Nanobody design against a Hyphomicrobiales signal recognition particle protein

Target sequence: MKGILTAIAVFGFCTAAQASDVKSSQLANRLGSVLASEEACGLTYDQGAIEKFISANVAADDMSFPSMLDVMTNGNRVSLERMSPSQKTAHCTQVRRVAKSYKFVN

Starting nanobody sequence: EVQLVESGGGVVQPGGSLRLSCAASGFTVGNNYMYWYRQAAGIERELIARIDPGGGTYYVDSVKGRFTISRDNSENTMYLQMNSLRAEDTGLYYCAKIVIIGVLVFELIWGQGTLVTVSS

Backbone model:
């Protein structure tokens, strides 16, 4: 049983990826943070704008992106629930700027 | 210390069933997003199912209707019931959990996996 504990810890740090996989993962991370923040920051996103953003930035045949986005969105939701009020204020200030840049809000 | 241990894999004929277990320690399964992934030889590890803290579930299309994710909070264990197994379901099955390591910093951690072989 001792070896099982060690293997679990090792897997948490692996981000092996080729250049295209890295780009897709980085985008999923950024978008996942913005999407997770909609409710927490009191925002309401334009769903058509989200669709347009994904269509413009994610290859049509990239089947790994939806699952990466799901994980990143949910991980960010959990992290947001643990923020102090000041941390949330700082985070939401930046999210609002990014969401505007992505045209998710006016 | 967060730990995940998968079990229940084995050899089964097409059309058969298996139930995988993910025994968790160091956290409460019912309060977390919990995942099942699988990895076939020569391909990337793929998400197959998720269970939410509230009990909501998600499945990829290739397993929807055949696989059922569940949990038993009294046993602190997540399960994957796999029915109508096909050759393409052969692979190493991992459970995973999101671990928060800083403000907006998190990662997935995995168990060692349990091997499922569907052979004709």
């Amino acid at each position: 049983m001792k070896g099982i504990l060690t293997a679990i810890a090792v897997f948490g740090f692996c981000t092996a990826a080729q250049a295209s996989d890295v780009k897709s993962s980085q985008l999923a991370n950024r978008l996942g943070s913005v999407l997770a923040s909609e409710e927490a920051c009191g925002l309401t996103y334009d769903q058509g704008a989200i669709e347009k953003f994904i269509s413009a930035n994610v290859a049509a045949d990239d089947m790994s992106f939806p699952s990466m986005l799901d994980v990143m969105t949910n991980g960010n939701r959990v992290s947001l629930e643990r923020m102090s009020p000041s941390q949330k204020t700082a985070h939401c200030t930046q999210v609002r700027r990014v969401a505007k840049s992505y045209k998710f809000v006016n | 210390e967060v730990q995940l241990v998968e079990s229940g894999g084995g050899v089964v004929q097409p059309g058969g069933s298996l139930r995988l277990s993910c025994a968790a320690s160091g956290f409460t399964v019912g309060n977390n997003y919990m995942y099942w992934y699988r990895q076939a030889a020569g391909i990337e590890r793929e998400l197959i199912a998720r269970i939410d803290p509230g009990g909501g579930t998600y499945y990829v299309d290739s397993v929807k209707g055949r696989f059922t994710i569940s949990r038993d909070n009294s046993e602190n264990t997540m399960y994957l019931q796999m029915n109508s197994l096909r050759a393409e379901d052969t692979g190493l099955y991992y459970c995973a959990k999101i671990v928060i390591i800083g403000v907006l910093v998190f990662e997935l951690i995995w168990g060692q996996g349990t091997l499922v072989t569907v052979s004709s």

The target is a signal recognition particle protein from Hyphomicrobiales, or possibly one domain of it. The site is a mostly helical stretch from target Ser67 onward. The binder's Tyr33 and Tyr35 (CDR1) and Arg50 (CDR2) sit around target Asp70 and Asn74, while its hydrophobic CDR3 lies along target Val71 to Met83. Numbering is sequential along each chain and follows no antibody scheme.

All structures and binding effects here are computed, not measured. Each mutant is built on and compared with the reference, the best design so far.

The first mutant changes tyrosine 58 to leucine (CDR2) and valine 103 to proline (CDR3). Against the target, it is predicted to perform on par with the reference. Leu58 grazes target Asp70, where tyrosine had no lasting contact. Pro103 gives up valine's packing on target Met83 and only brushes Ser79 and Gln87 as the binder shifts. Neither replacement is kept.

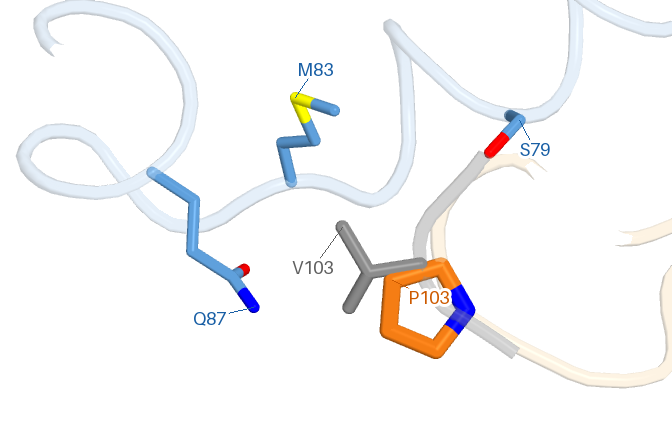
Valine 103 to proline near target Ser79, Met83 and Gln87, with the old side chain gray, the new one orange and target residues blue. These views use one predicted model apiece and draw its polar contacts as dashes; the description keeps to bonds found in a majority of the models.

After isoleucine 100 to valine and valine 103 to proline, both in CDR3, the binder is predicted to hold the target more tightly than the reference does. In a shifted pose, Val100 still packs against target Val78, Ser79 and Arg82 and adds a backbone hydrogen bond to Arg82. Position 103 now meets target Arg82 as well as Met83. A smaller side chain and a stiffer loop may together seat CDR3 better. This mutant becomes the reference.

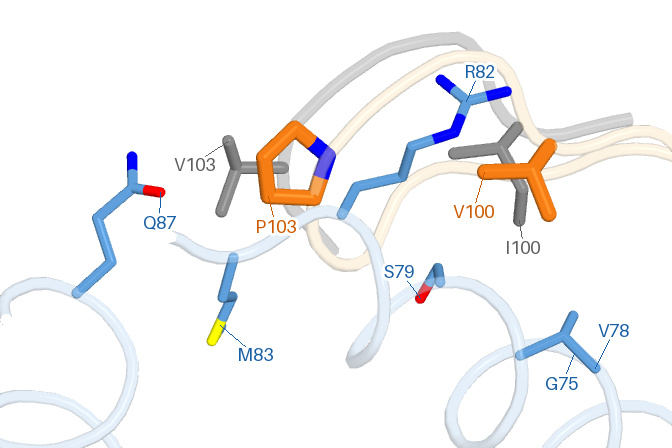
Isoleucine 100 to valine and valine 103 to proline, with target Val78, Ser79, Arg82 and Met83.

With tyrosine 33 to lysine and arginine 50 to threonine, binding is expected to decrease sharply. Tyr33 rested on target Asn74 and Val78 and hydrogen-bonded to Arg77, while Arg50 formed a salt bridge with target Asp70. The mutant has no reliable pose. Losing the charge pair and putting lysine near a target arginine are both plausible causes.

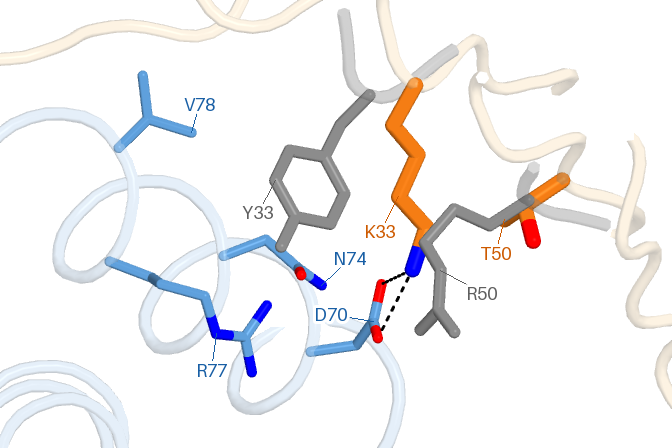
Tyrosine 33 to lysine and arginine 50 to threonine, with target Asp70, Asn74, Arg77 and Val78.

Changing tyrosine 33 to methionine and proline 103 to asparagine greatly weakens predicted affinity. The binder cannot be placed with confidence. Methionine lacks the ring and hydroxyl that seem to suit target Asn74, Val78 and Arg77, and asparagine may fit Arg82 and Met83 of the target less well than rigid proline.

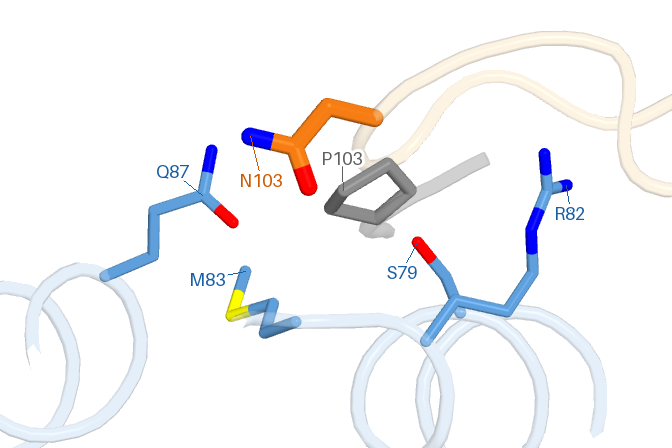
Proline 103 to asparagine, with target Ser79, Arg82, Met83 and Gln87.

With proline 103 to valine and phenylalanine 106 to asparagine in CDR3, modelled binding suffers badly. No dependable pose emerges. Pro103 lay against target Arg82 and Met83, and Phe106 covered target Val71, Met72, Gly75 and Asn76. Since the starting design accommodates Val103, suspicion falls on losing the ring, which probably fills the space over the target's glycine.

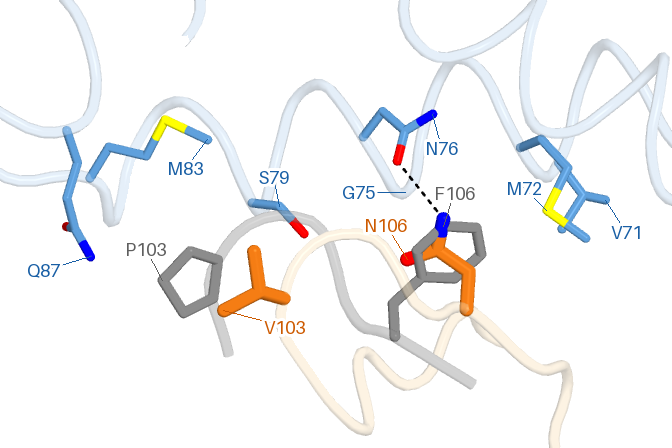
Phenylalanine 106 to asparagine and proline 103 to valine, with target Met72, Gly75, Asn76 and Met83.

The predicted outcome of tyrosine 33 to arginine and leucine 104 to asparagine (CDR3) is a large loss. Leu104 touched target Asn76, Leu80, Met83 and His91, with a backbone hydrogen bond to Ser79. The new contacts are uncertain, but Arg33 may repel target Arg77, tyrosine's former hydrogen-bond partner, and polar Asn104 may be a poor match for leucine's partly greasy patch.

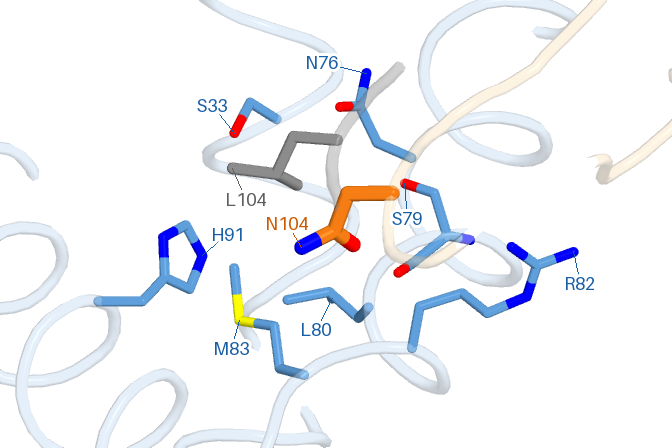
Leucine 104 to asparagine, laid onto the reference pose, with target Asn76, Leu80, Met83 and His91.

The mutant with glycine 102 to asparagine and phenylalanine 106 to tyrosine, both in CDR3, is predicted to perform far worse than the reference. Its placement is unresolved. Gly102 only skimmed target Ser79 and Arg82, but may permit a turn in the loop. Alternatively, the added hydroxyl at 106 may not fit against target Met72 and Gly75.

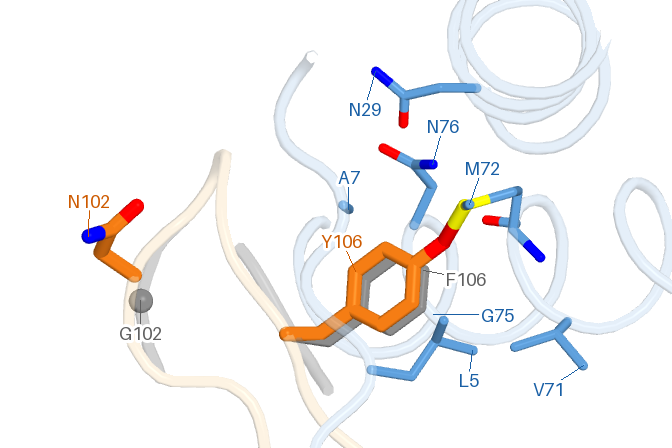
Phenylalanine 106 to tyrosine and glycine 102 to asparagine, with target Val71, Met72, Gly75 and Asn76.

After tyrosine 33 to isoleucine and tyrosine 35 to phenylalanine, the binder is expected to hold on far more loosely. No convincing pose is found. Tyr35 packed against target Val71 and hydrogen-bonded to Asp70 and Asn74, and Tyr33 bonded to target Arg77. Neither new side chain can make such bonds, which suggests that this polar patch needs more than hydrophobic bulk.

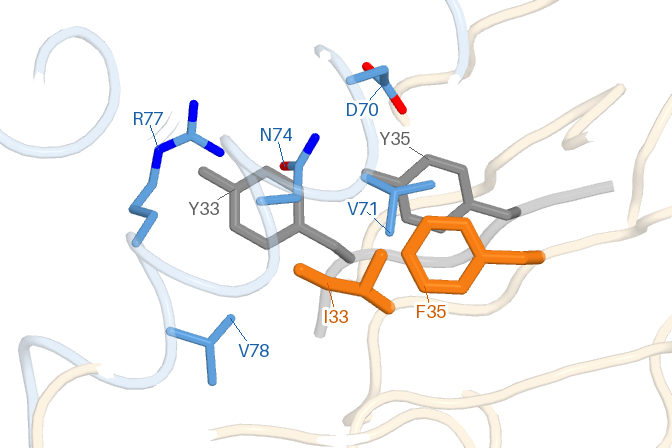
Tyrosine 33 to isoleucine and tyrosine 35 to phenylalanine, with target Asp70, Asn74 and Arg77.

Once tyrosine 35 to histidine and valine 105 to asparagine (CDR3) are introduced, binding is expected to decrease. His35 keeps no stable contact, probably being too short for tyrosine's bonds to target Asp70 and Asn74. Position 105 grazes target Ser79 before and after, so histidine is the likelier cause.

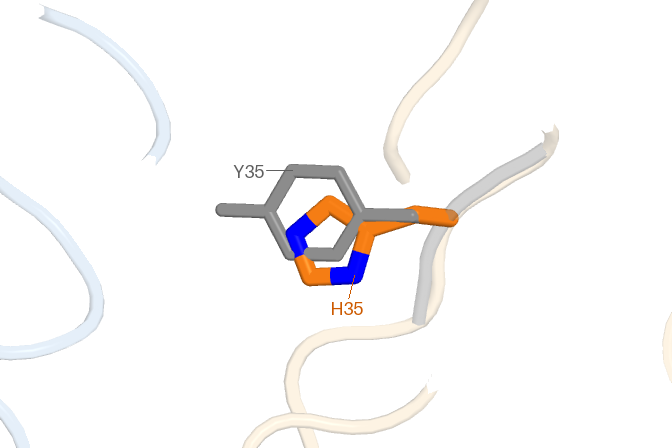
Tyrosine 35 to histidine, with the old binder laid onto the new pose.

Changing valine 100 to leucine and proline 103 to alanine weakens predicted affinity. Leu100 still meets target Ser79 and Arg82 but loses Val78 and the backbone bond to Arg82. Ala103 retains none of proline's packing. As the binder moves, its Leu104 also loses target Leu80, His91 and the bond to Ser79, suggesting that these positions help seat their CDR3 neighbours.

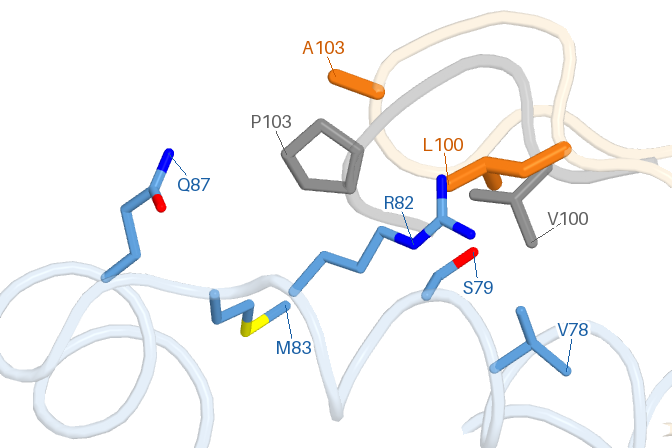
Valine 100 to leucine and proline 103 to alanine, with target Val78, Ser79, Arg82 and Met83.

With arginine 50 to phenylalanine and valine 105 to glutamate, computed binding suffers. Phe50 still lies against target Asp70 but cannot pair with its charge, a likely cost. Glu105, like valine, merely brushes target Ser79. The pose shifts, and the binder also loses Tyr35's bond to target Asp70, along with Val100's backbone bond and Pro103's packing at target Arg82.

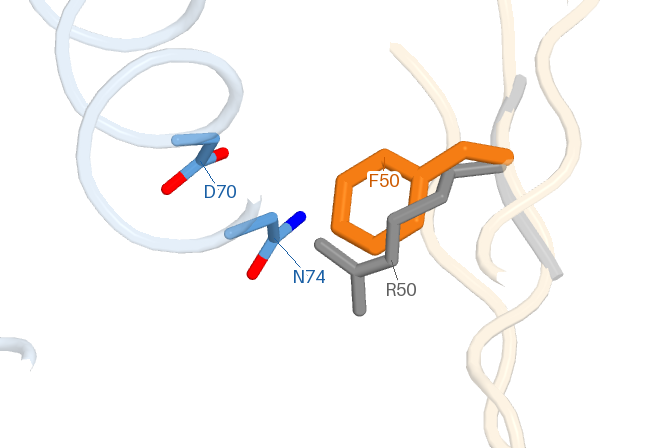
Arginine 50 to phenylalanine near target Asp70 and Asn74, with the old binder laid onto the new pose.

The predicted outcome of phenylalanine 106 to proline and leucine 108 to tyrosine, both in CDR3, is a large loss. Both old residues leaned on target Val71, and the mutant has no trustworthy pose. Proline probably cannot cover target Met72, Gly75 and Asn76 and may bend the loop, while tyrosine may crowd Val71.

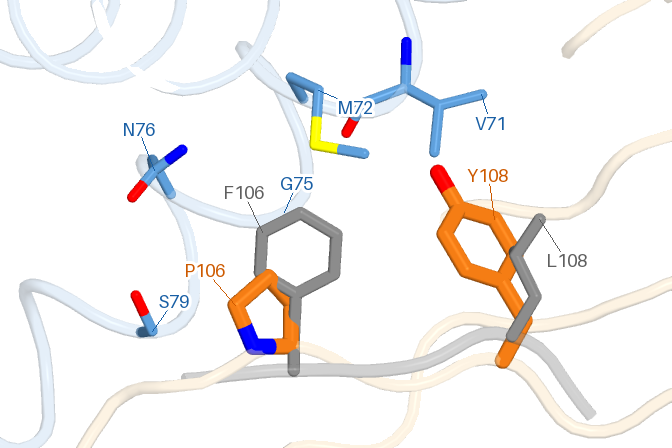
Phenylalanine 106 to proline and leucine 108 to tyrosine, laid onto the reference pose, with target Val71, Met72 and Gly75.

The mutant with arginine 50 to asparagine and leucine 104 to glutamate is predicted to perform far worse than the reference. Its contacts cannot be assigned reliably. Asparagine forfeits the salt bridge to target Asp70, and glutamate would put a charge where leucine met target Leu80 and Met83. Either could be responsible.

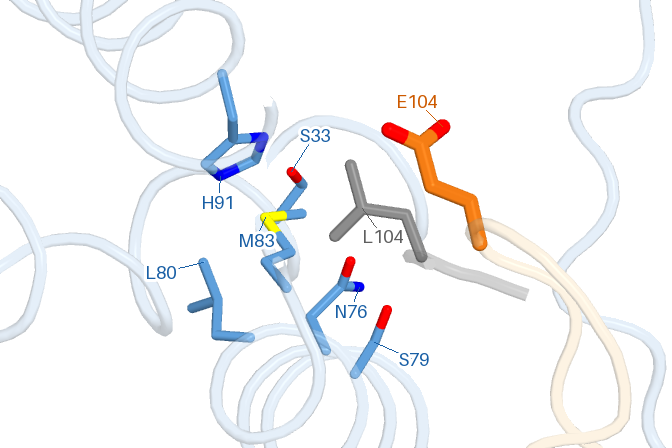
Leucine 104 to glutamate, with target Asn76, Leu80, Met83 and His91.

After leucine 104 to glycine and valine 105 to asparagine, the binder is predicted to hold on more tightly. Gly104 sheds leucine's packing but hydrogen-bonds to target Ser79, backbone to backbone, while position 105 still only grazes that serine. Pro103 gains contact with target Gln87, and Arg50 loses its packing on target Asp70. Backbone fit may matter more than bulk at 104, although neither replacement is tested alone. This mutant becomes the reference.

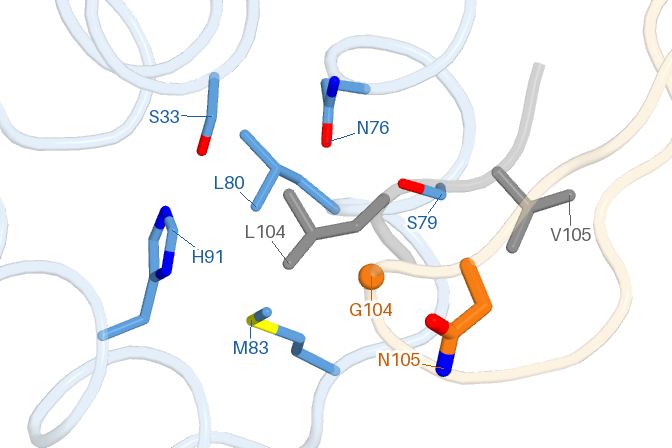
Leucine 104 to glycine and valine 105 to asparagine, with target Ser79, Leu80 and Met83.

With asparagine 105 to leucine and glutamate 107 to aspartate in CDR3, binding is expected to stay level. Leu105 turns a light touch on target Ser79 into a backbone hydrogen bond, without evident benefit, and neither acid at 107 steadily engages the target. The reference is unchanged.

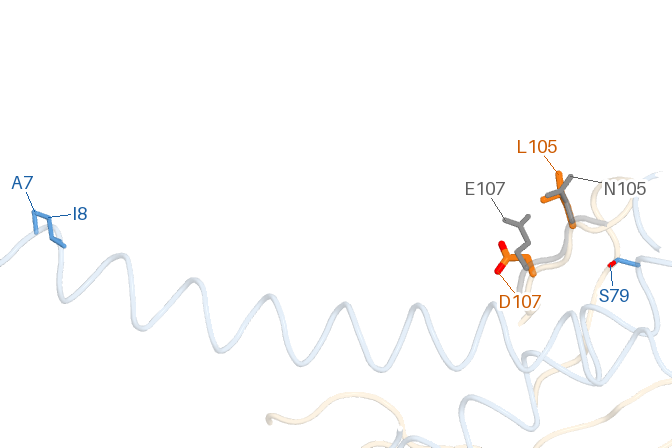
Glutamate 107 to aspartate and asparagine 105 to leucine, with target Ala7, Ile8 and Ser79.

Changing valine 29 to serine (CDR1) and threonine 57 to alanine (CDR2) improves predicted affinity. Neither position has a lasting target contact before or after. Elsewhere, Arg50 regains its packing on target Asp70, and the binder's Tyr58 loses contacts it had acquired with target Ser67 and Asp70. The contacts do not clearly explain the gain. Both replacements are kept.

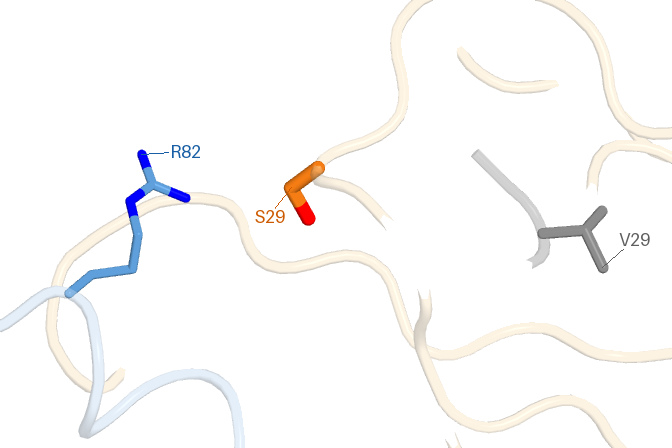
Valine 29 to serine, with target Arg82 and the old binder laid onto the new pose.

That mutant is the best overall and is predicted to bind far better than the start, with a confidently modelled interface. It carries Ser29, Ala57, Val100, Pro103, Gly104 and Asn105.

Final sequence: EVQLVESGGGVVQPGGSLRLSCAASGFTSGNNYMYWYRQAAGIERELIARIDPGGGAYYVDSVKGRFTISRDNSENTMYLQMNSLRAEDTGLYYCAKIVVIGPGNFELIWGQGTLVTVSS

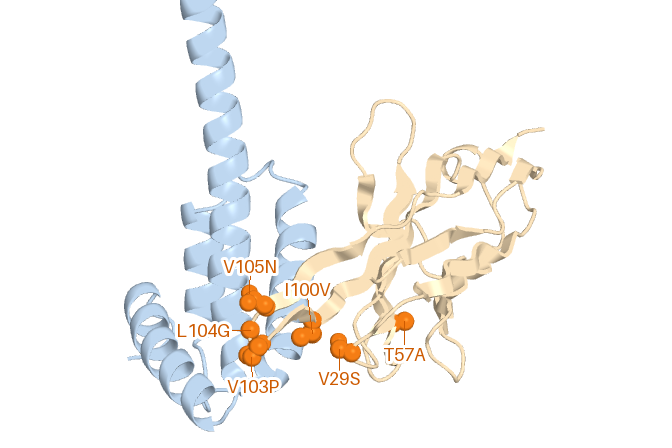
The final complex, with the target pale blue, the binder pale orange and side chains that differ from the start as orange spheres.

The predictions favor a binder that meets target Asp70, Asn74 and Arg77 with hydrogen-bonding tyrosines at 33 and 35 and a salt-bridging arginine at 50. They favor phenylalanine at 106 over target Met72, Gly75 and Asn76, supported by the binder's aliphatic Leu47, Ile98 and Leu108. Along target Val78 to Gln87, they favor a compact CDR3 with Val100, Pro103 and Gly104, and backbone bonds from 104 and 105 to target Ser79. The side chain at 105 appears less constrained.

Because the replacements come in pairs, these preferences are inferences. The predictions argue against removing either CDR1 tyrosine or the charge at 50, replacing Phe106, combining leucine at 100 with alanine at 103, or placing asparagine or glutamate at 104.